The target is the S chain of methylaspartate mutase from Roseovarius, and its binding site poses a mixed chemical problem. Along one helix it offers a largely apolar strip, V19, C22, V23 and V27, with Q26 beside it and the acidic D30 towards one end. Next to that helix lies a loop of a different character, P120, R121, T122 and N123, with a positive charge and exposed backbone polar groups. A binder has to bury greasy side chains against the strip while also satisfying the charges and hydrogen-bonding groups around it.

Target sequence: MPSTYRIVLGVIGAEQQTVGNCVMAQVLTDHGFDVENIGCCGSRTDLVRAAIETGADAILVSCADGVAETECKSLRETCAANGVSDVLLYLGGGFLAAKGAWDEAEALFLANGFDRVFPPRTNVSRIAAKLRDDIDLRRPGAHLYGAGAFGVAPAVANYD

The binder is a 91-residue helical minibinder. Its helices 1 and 4 face the target.

Starting binder sequence: SSKKLSKSEMKDELYLLLLDAANSKSRKEFKKKFRKFIKALKEFIKVMGLESEDFSEETLDEYEEKIEKGGVDYEEILLEILEVFKKVFNQ

A model of the two together, with the target as the first chain:
């Protein structure tokens, strides 16, 4: 029985993103998520460690420059190497401010294993709704309709 | 009705305005966006009945005065306001 959606939040490579990082943590909390915010200047290893320690459903990361972009490209691989290959990965925030067309950036990060990529100023309710839907779809029996496609066995299993 | 924002929608709009101010590229741009943010915040605290000694039009005017005088770290001011948000929005 799911009780909480658990999120790791962090910014790679940008000390000047403190306000944005804090705002996003508060926004996600207001929308009902349990947020472990590792702050700014973290690495992909820091994000993955936090995800393991908290049992996170998803990692939300922002990157502000080319160094952070390189770190983000390896994030899925780092998750896999540490036994959390299925954790959801969301990329958002200001990474697009310096880099050109949205469609090209989105395609690049999706190809590198991100599940979703959001432009700046994306409505938070949309992010939260997508995050809830993605997590529910991944959880065994959490989406009864999806589990109902396999019959009622998941519901019977809940009687233990 | 159709133009009436819910509590959650007003909070989300405030967060977007705060981010707009934080992302300003110049002092002039920051002051403009900060005033827009403060105006929306004043309306929010009135609608929600949230005024207190620590969170009022007077305290918000003091932040605007600090910004107008200059010589202050804009990020620190925004973080101070965010900390007040946390007290008000969450308890």
């Amino acid at each position: 029985m799911p009780s909480t959606y658990r999120i790791v939040l962090g910014v790679i490579g940008a000390e000047q993103q403190t306000v944005g990082n804090c705002v996003m943590a508060q926004v996600l909390t207001d929308h009902g998520f349990d947020v472990e915010n590792i702050g700014c200047c973290g690495s992909r290893t820091d994000l993955v460690r936090a995800a393991i320690e908290t049992g996170a459903d998803a990692i939300l990361v922002s990157c502000a420059d080319g160094v952070a972009e390189t770190e983000c490209k390896s994030l899925r691989e780092t998750c896999a190497a540490n036994g959390v290959s299925d954790v959801l990965l969301y990329l958002g925030g200001g990474f697009l401010a310096a880099k050109g067309a949205w469609d090209e950036a989105e395609a690049l990060f999706l190809a590198n294993g991100f599940d979703r990529v959001f432009p700046p100023r994306t409505n938070v309710s949309r992010i939260a709704a997508k995050l809830r839907d993605d997590i529910d779809l991944r959880r065994p029996g959490a989406h009864l309709y999806g589990a109902g496609a396999f019959g009622v066995a998941p519901a019977v299993a809940n009687y233990d | 009705s159709s133009k009436k924002l819910s509590k959650s929608e007003m909070k989300d709009e405030l967060y977007l305005l705060l981010l707009d101010a934080a992302n300003s590229k110049s002092r002039k741009e920051f002051k403009k966006k900060f005033r827009k943010f403060i105006k929306a915040l004043k309306e929010f605290i009135k609608v929600m009945g949230l005024e207190s000694e620590d969170f009022s039009e007077e305290t918000l005017d003091e932040y605007e005065e600090k910004i107008e005088k200059g010589g202050v770290d804009y990020e620190e001011i925004l973080l101070e306001i965010l900390e007040v948000f946390k007290k008000v929005f969450n308890q």

In the starting model, binder residues L18, L19, L78, L79 and L82 cover the apolar strip, K11 pairs with the target's D30, and D20 pairs with the target's R121. Structures and binding effects alike are computed, not measured: each verdict reflects how a structure prediction model rated the interface. Every variant below is compared with the baseline, the best design so far.

## Variant 1: D12E/L82I/K86V

This variant changes three binder positions. On helix 1, D12 hydrogen-bonds to the target's H31 and S125. On helix 4, L82 packs against C22 and V23, and K86 lies along Q26.

In the D12E/L82I/K86V variant, the binder's predicted hold on the target is weaker, so the baseline stays as it is. The model does not place the new side chains reliably, so their contacts cannot be described. One possible factor is K86V, which swaps a long charged chain for a short apolar one beside a polar glutamine, but the three mutations are not separated.

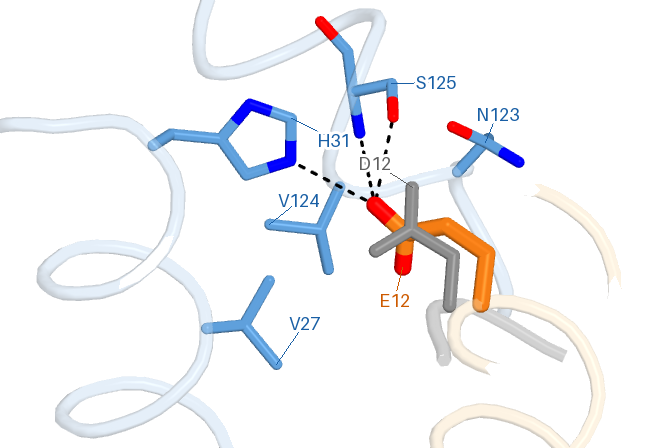
Close-up of D12E, with the old side chain in gray, the new one in orange and target residues V27, H31, N123, V124 and S125 in blue. Dashes in these pictures mark polar contacts in a single prediction; some don't hold up in repeat predictions, and the text doesn't count them.

## Variant 2: D20E/L78R/L79N

Binder residue D20 forms a salt bridge with the target's R121. L78 packs on V19, and L79 reaches T18, V19 and C22.

The D20E/L78R/L79N variant is predicted to bind the target far worse, and the baseline is kept. Again the new side chains have no dependable placement. D20E preserves the negative charge, whereas the other two mutations put a charged and a polar group where leucines had covered the apolar V19. That mismatch is a likely contributor, though the variant cannot apportion the loss.

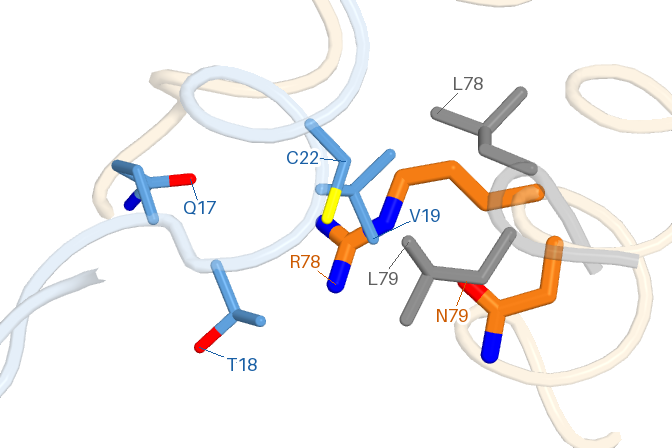
Close-up of L78R and L79N, with target residues Q17, T18, V19 and C22.

## Variant 3: L82F

This is a single mutation on helix 4. Binder residue L82 packs against the target's C22 and V23.

Here L82F keeps predicted binding about steady, and the baseline does not change. The phenylalanine holds both of the leucine's contacts and adds Q26. The larger ring probably accounts for the extra reach, but a longer contact list does not translate into a better prediction.

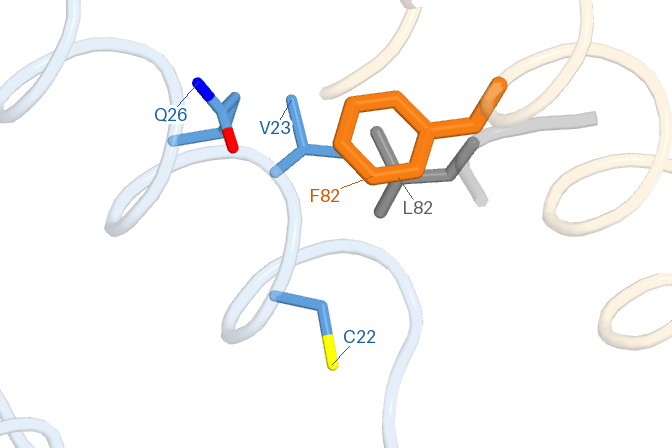
Close-up of L82F, with target residues C22, V23 and Q26.

## Variant 4: L79P

The next mutation is also on helix 4, where binder residue L79 packs on the target's T18, V19 and C22.

Should the binder carry L79P, its affinity for the target is expected to fall, so leucine remains in the baseline. The proline's position is not predicted with confidence. Proline fits poorly within a helix, so the mutation may disturb the backbone as well as remove a useful apolar side chain.

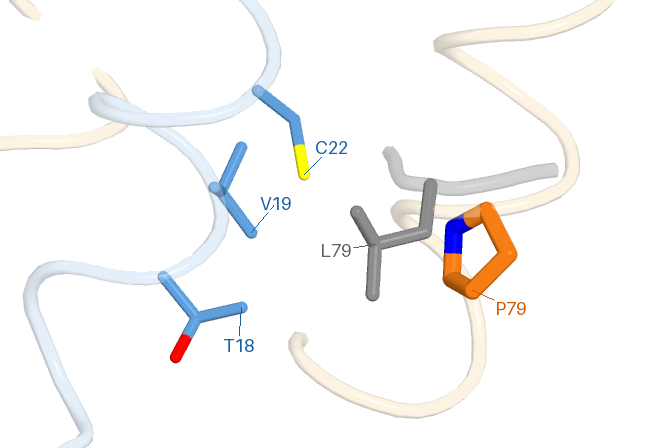
Close-up of L79P, with target residues T18, V19 and C22.

## Variant 5: K11D/D20S

Both mutations fall on helix 1, and both touch charge pairs: binder K11 with the target's D30, and binder D20 with the target's R121.

Introduce K11D/D20S and what you get is a large predicted decline in binding; the baseline stands. Neither new side chain is placed reliably. The chemistry is suggestive all the same: K11D sets a negative charge near an aspartate, and D20S removes the charge that had answered an arginine. How much each contributes is unknown.

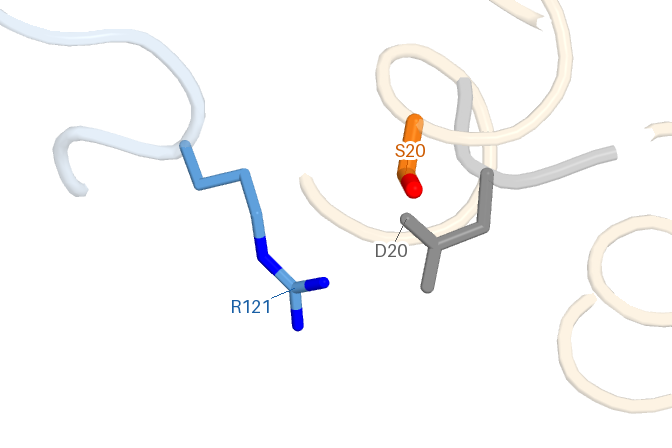
Close-up of D20S, with target residue R121.

## Variant 6: L16Q

Binder residue L16 sits on helix 1 near the target's polar loop, where it makes only slight contact with R121.

In the L16Q variant, the binder's modelled hold on the target is stronger, and L16Q enters the baseline. Q16 hydrogen-bonds to the backbone of V124. Elsewhere, binder E29 takes up a salt bridge with R121 as D20 loses its own, and E75 gains a hydrogen bond to the backbone of V19. Binder K33 also comes close to R121, an unfavorable pairing of like charges. A polar side chain probably suits this loop better than leucine, which could not hydrogen-bond through its side chain.

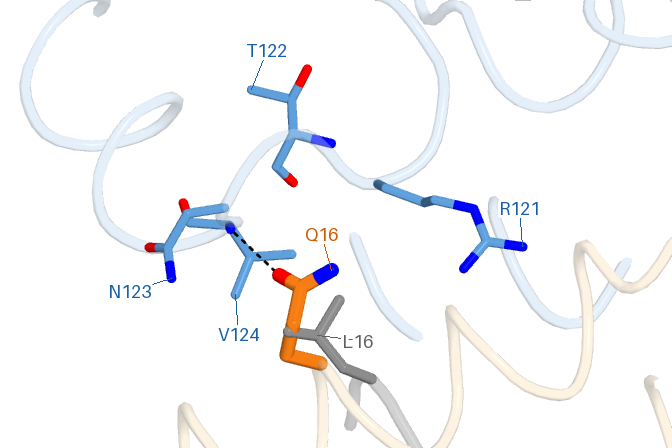
Close-up of L16Q, with target residues R121, T122, N123 and V124.

## Variant 7: L19W

One helical turn along from Q16 is binder residue L19, which packs on the target's G20 and V23.

The L19W variant is predicted to bind the target better, and it becomes the new baseline. W19 keeps both contacts and extends to M24, T122 and V124, while also hydrogen-bonding to the backbone of P120. Q16 gains a second hydrogen bond, to the backbone of T122. Tryptophan is both large and able to hydrogen-bond, which plausibly lets it serve the apolar strip and the loop together.

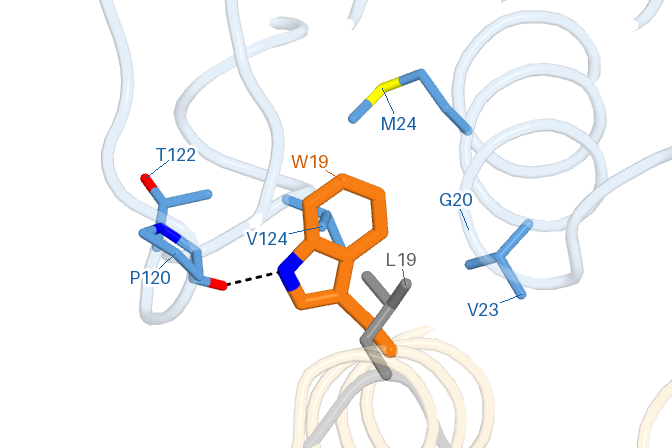
Close-up of L19W, with target residues G20, V23, M24, P120, T122 and V124.

## Variant 8: W19V/L79F

This variant replaces the binder's W19, with the broad contacts just described, and L79, which in the current baseline packs only on the target's V19.

Here W19V/L79F lowers predicted binding greatly, and the baseline is retained. V19 on the binder touches only V23 of the target. F79 does gain ground, reaching Q17, T18, V19 and C22, but Q16 loses both backbone hydrogen bonds and E29 loses its salt bridge with R121. Valine is too small to replace tryptophan's coverage, a likely part of the loss; the effect of L79F alone remains open.

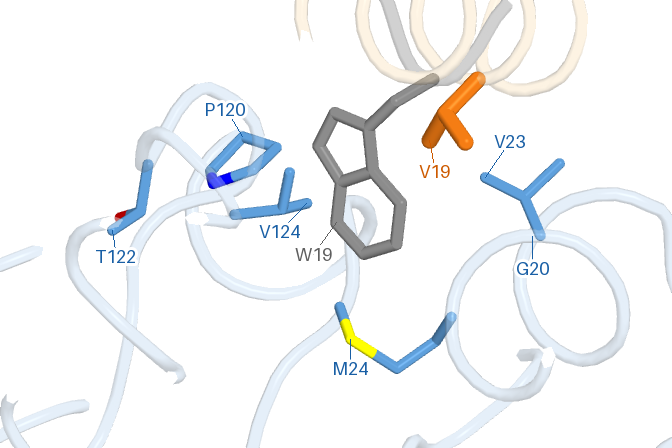
Close-up of W19V, with target residues G20, V23, M24, P120, T122 and V124.

## Variant 9: L82F

The same mutation as in variant 3 returns, now with Q16 and W19 in place. Binder residue L82 currently packs on the target's C22.

Should the binder carry L82F, its predicted affinity for the target will hold roughly steady, so the baseline remains. F82 touches C22, V23 and Q26, but binder D12 loses its hydrogen bonds to H31 and S125. The added packing and the lost polar contacts may offset one another.

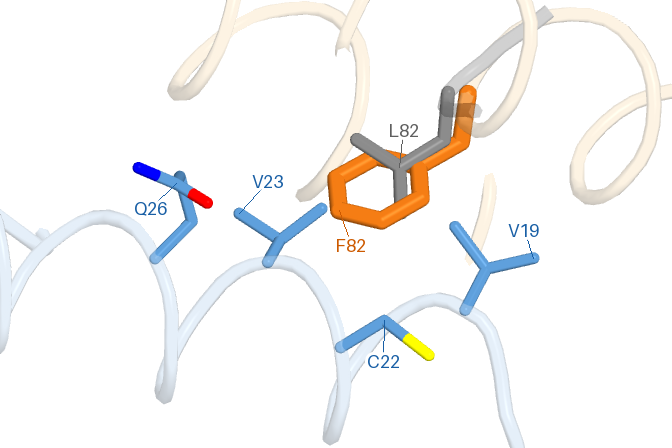
Close-up of L82F, with target residues V19, C22, V23 and Q26.

## Variant 10: D12F/L82F/F85L

L82F now comes with two companions. Binder D12 hydrogen-bonds to the target's H31 and S125, L82 packs on C22, and F85 has no steady contact with the target.

Introduce D12F/L82F/F85L and what you get is a predicted improvement in binding; all three mutations join the baseline. F12 packs on V27, D30 and H31, and F82 on C22, V23 and Q26, while L85 still makes no steady contact. Some packing by Y15 and W19 is lost. An aromatic ring at position 12 may find good partners in V27 and H31, but D12F was not tested apart from F85L.

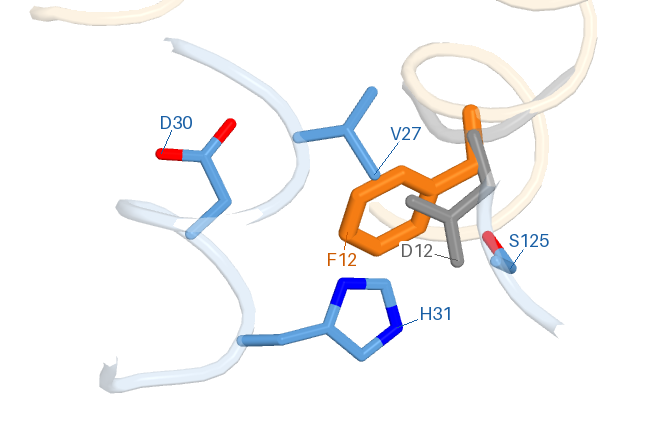
Close-up of D12F, with target residues V27, D30, H31 and S125.

## Variant 11: K39R

Binder residue K39 lies on helix 2 and has no steady contact with the target.

In the K39R variant, the binder's predicted hold on the target is essentially unchanged, and K39 stays in the baseline. R39 makes no steady contact either. Swapping one positive side chain for another away from the interface would be expected to matter little.

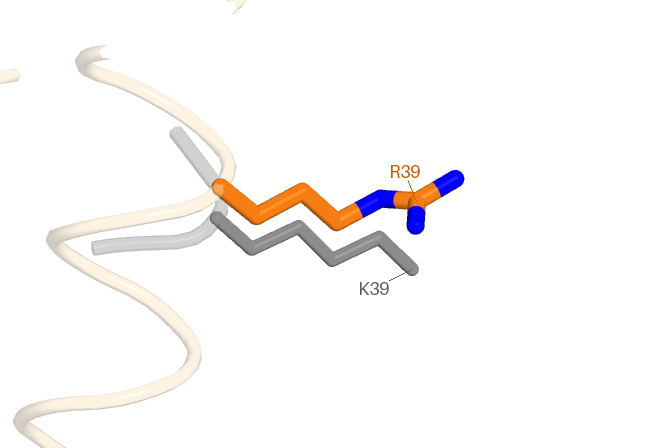
Close-up of K39R, where no target residue is close enough to be drawn.

## Variant 12: E75T

Binder residue E75, on helix 4, packs on the target's T18 and V19 and hydrogen-bonds to the backbone of V19.

The E75T variant is predicted to bind the target far worse, so E75 is kept. The threonine has no reliably predicted placement. It is shorter than glutamate and uncharged, so it probably cannot reproduce the same combination of reach and polar contact.

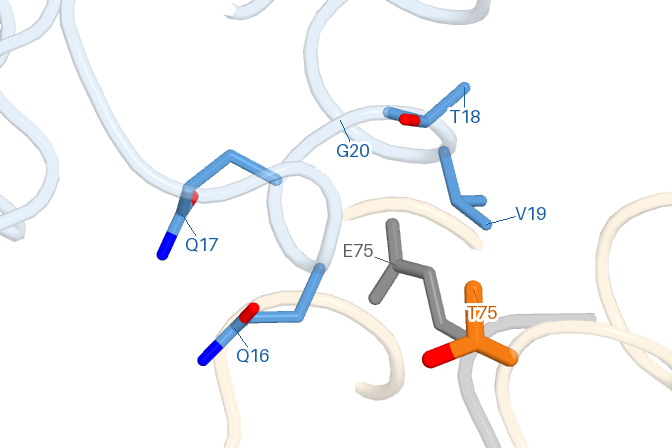
Close-up of E75T, with target residues Q16, Q17, T18, V19 and G20.

## Variant 13: K4G/L79M

Binder K4, in a loop, has no steady target contact. L79, on helix 4, packs on the target's V19.

Here K4G/L79M raises predicted binding, and both mutations enter the baseline. G4 remains without steady contact, while M79 packs on Q17, V19 and C22. Methionine's long, flexible, apolar chain plausibly suits this patch, although K4G was not tested separately.

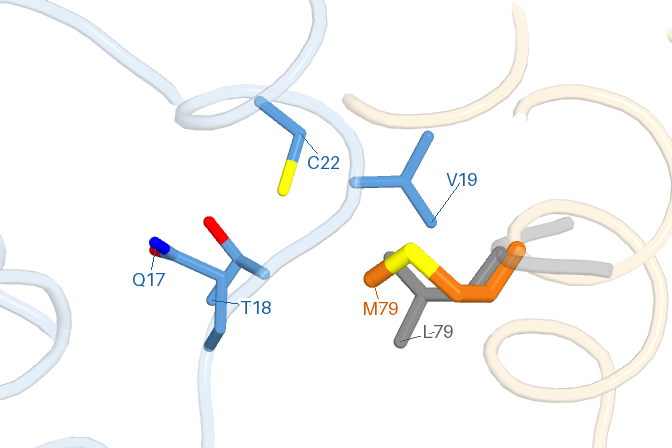
Close-up of L79M, with target residues Q17, T18, V19 and C22.

## Variant 14: F12I/K25T/E75P

Three binder positions change. F12 packs on the target's V27, D30 and H31; K25, in a loop, hydrogen-bonds to the backbone of G94; E75 packs on V19 and hydrogen-bonds to its backbone.

Should the binder carry F12I/K25T/E75P, its affinity for the target is predicted to fall, and the baseline is unchanged. I12 and P75 make only marginal contact, and T25 packs on A97 instead of bonding to G94. K11 also loses its contacts with D30. Proline has no polar side-chain group to replace glutamate's, one plausible cost among several that cannot be separated.

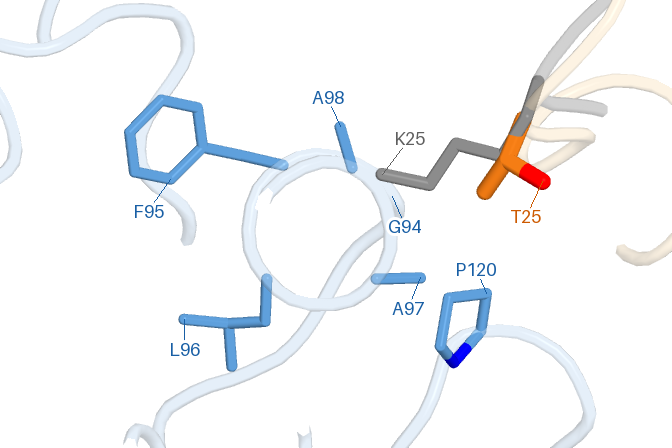
Close-up of K25T, with target residues G94, F95, L96, A97, A98 and P120.

## Variant 15: L18F

Binder residue L18, on helix 1, packs on the target's V19 and V23.

Introduce L18F and what you get is a steep predicted decline in binding, so leucine stays in the baseline. F18 touches the same two valines. The differences lie around it: K11 no longer packs on D30, F12 loses V27, and K86 loses Q26. The bulkier ring may crowd its surroundings, though the contacts alone do not prove it.

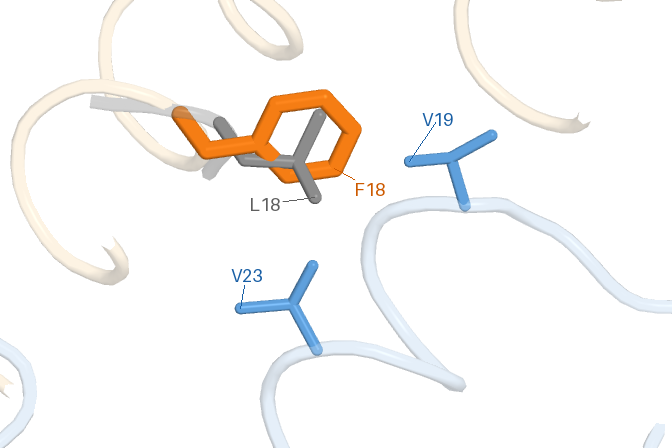
Close-up of L18F, with target residues V19 and V23.

## Variant 16: M48N/E64L/I77V

These binder residues lie on helices 2, 3 and 4 respectively, and none has a steady contact with the target.

In the M48N/E64L/I77V variant, the binder's predicted hold on the target is weaker, and the baseline stays put. The new residues make no steady contact either, yet K11 loses its salt bridge and packing with D30, and E75 no longer packs on V19. An indirect effect is possible, but the contacts do not show how it would arise.

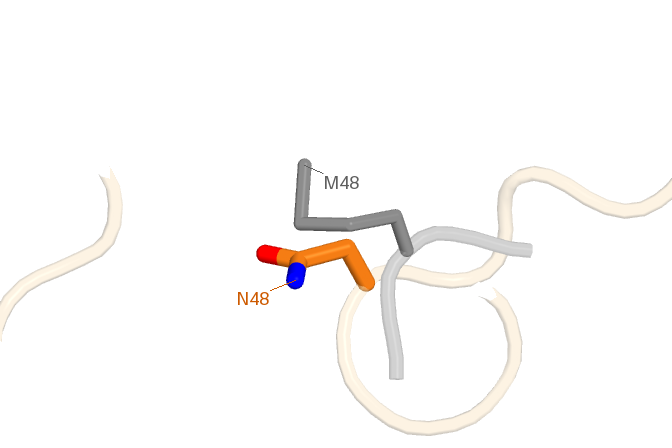
Close-up of M48N, where no target residue is close enough to be drawn.

## What this target wants from a binder

The best design overall is the baseline set by variant 13. It carries K4G, D12F, L16Q, L19W, L79M, L82F and F85L, and is predicted to bind far better than the start.

Final binder sequence: SSKGLSKSEMKFELYQLLWDAANSKSRKEFKKKFRKFIKALKEFIKVMGLESEDFSEETLDEYEEKIEKGGVDYEEILMEIFEVLKKVFNQ

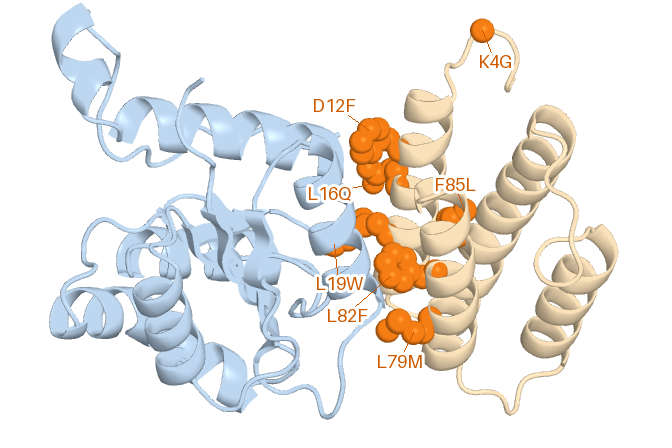
The whole final complex, with the target in pale blue, the binder in pale orange and the side chains that differ from the start as orange spheres.

The predictions favor a binder that treats the site as two neighboring surfaces. Against the apolar strip, position 18 wants leucine rather than phenylalanine. Position 79 appears to suit a flexible apolar chain such as methionine; proline is disfavored there, and asparagine appeared only in a much weaker combination. Position 82 accepts leucine or phenylalanine about equally when changed alone.

Where the strip meets the loop, the clearest lessons are glutamine at 16 and tryptophan at 19, each favored as a single mutation. Together they supply hydrogen bonds to the target's backbone and broad packing. At position 75, keep glutamate: threonine alone is strongly disfavored, and proline appeared in a weaker combination.

Near D30, a positive side chain at 11 makes chemical sense, and the one variant that reversed its charge fared much worse, though alongside D20S. Phenylalanine at 12 looks promising but was never isolated. Avoid polar or charged replacements over V19, small residues in place of W19, and the assumption that more contacts always mean better binding. Residues away from the interface also deserve care, since changing several at once can carry a predicted cost that the contacts do not explain.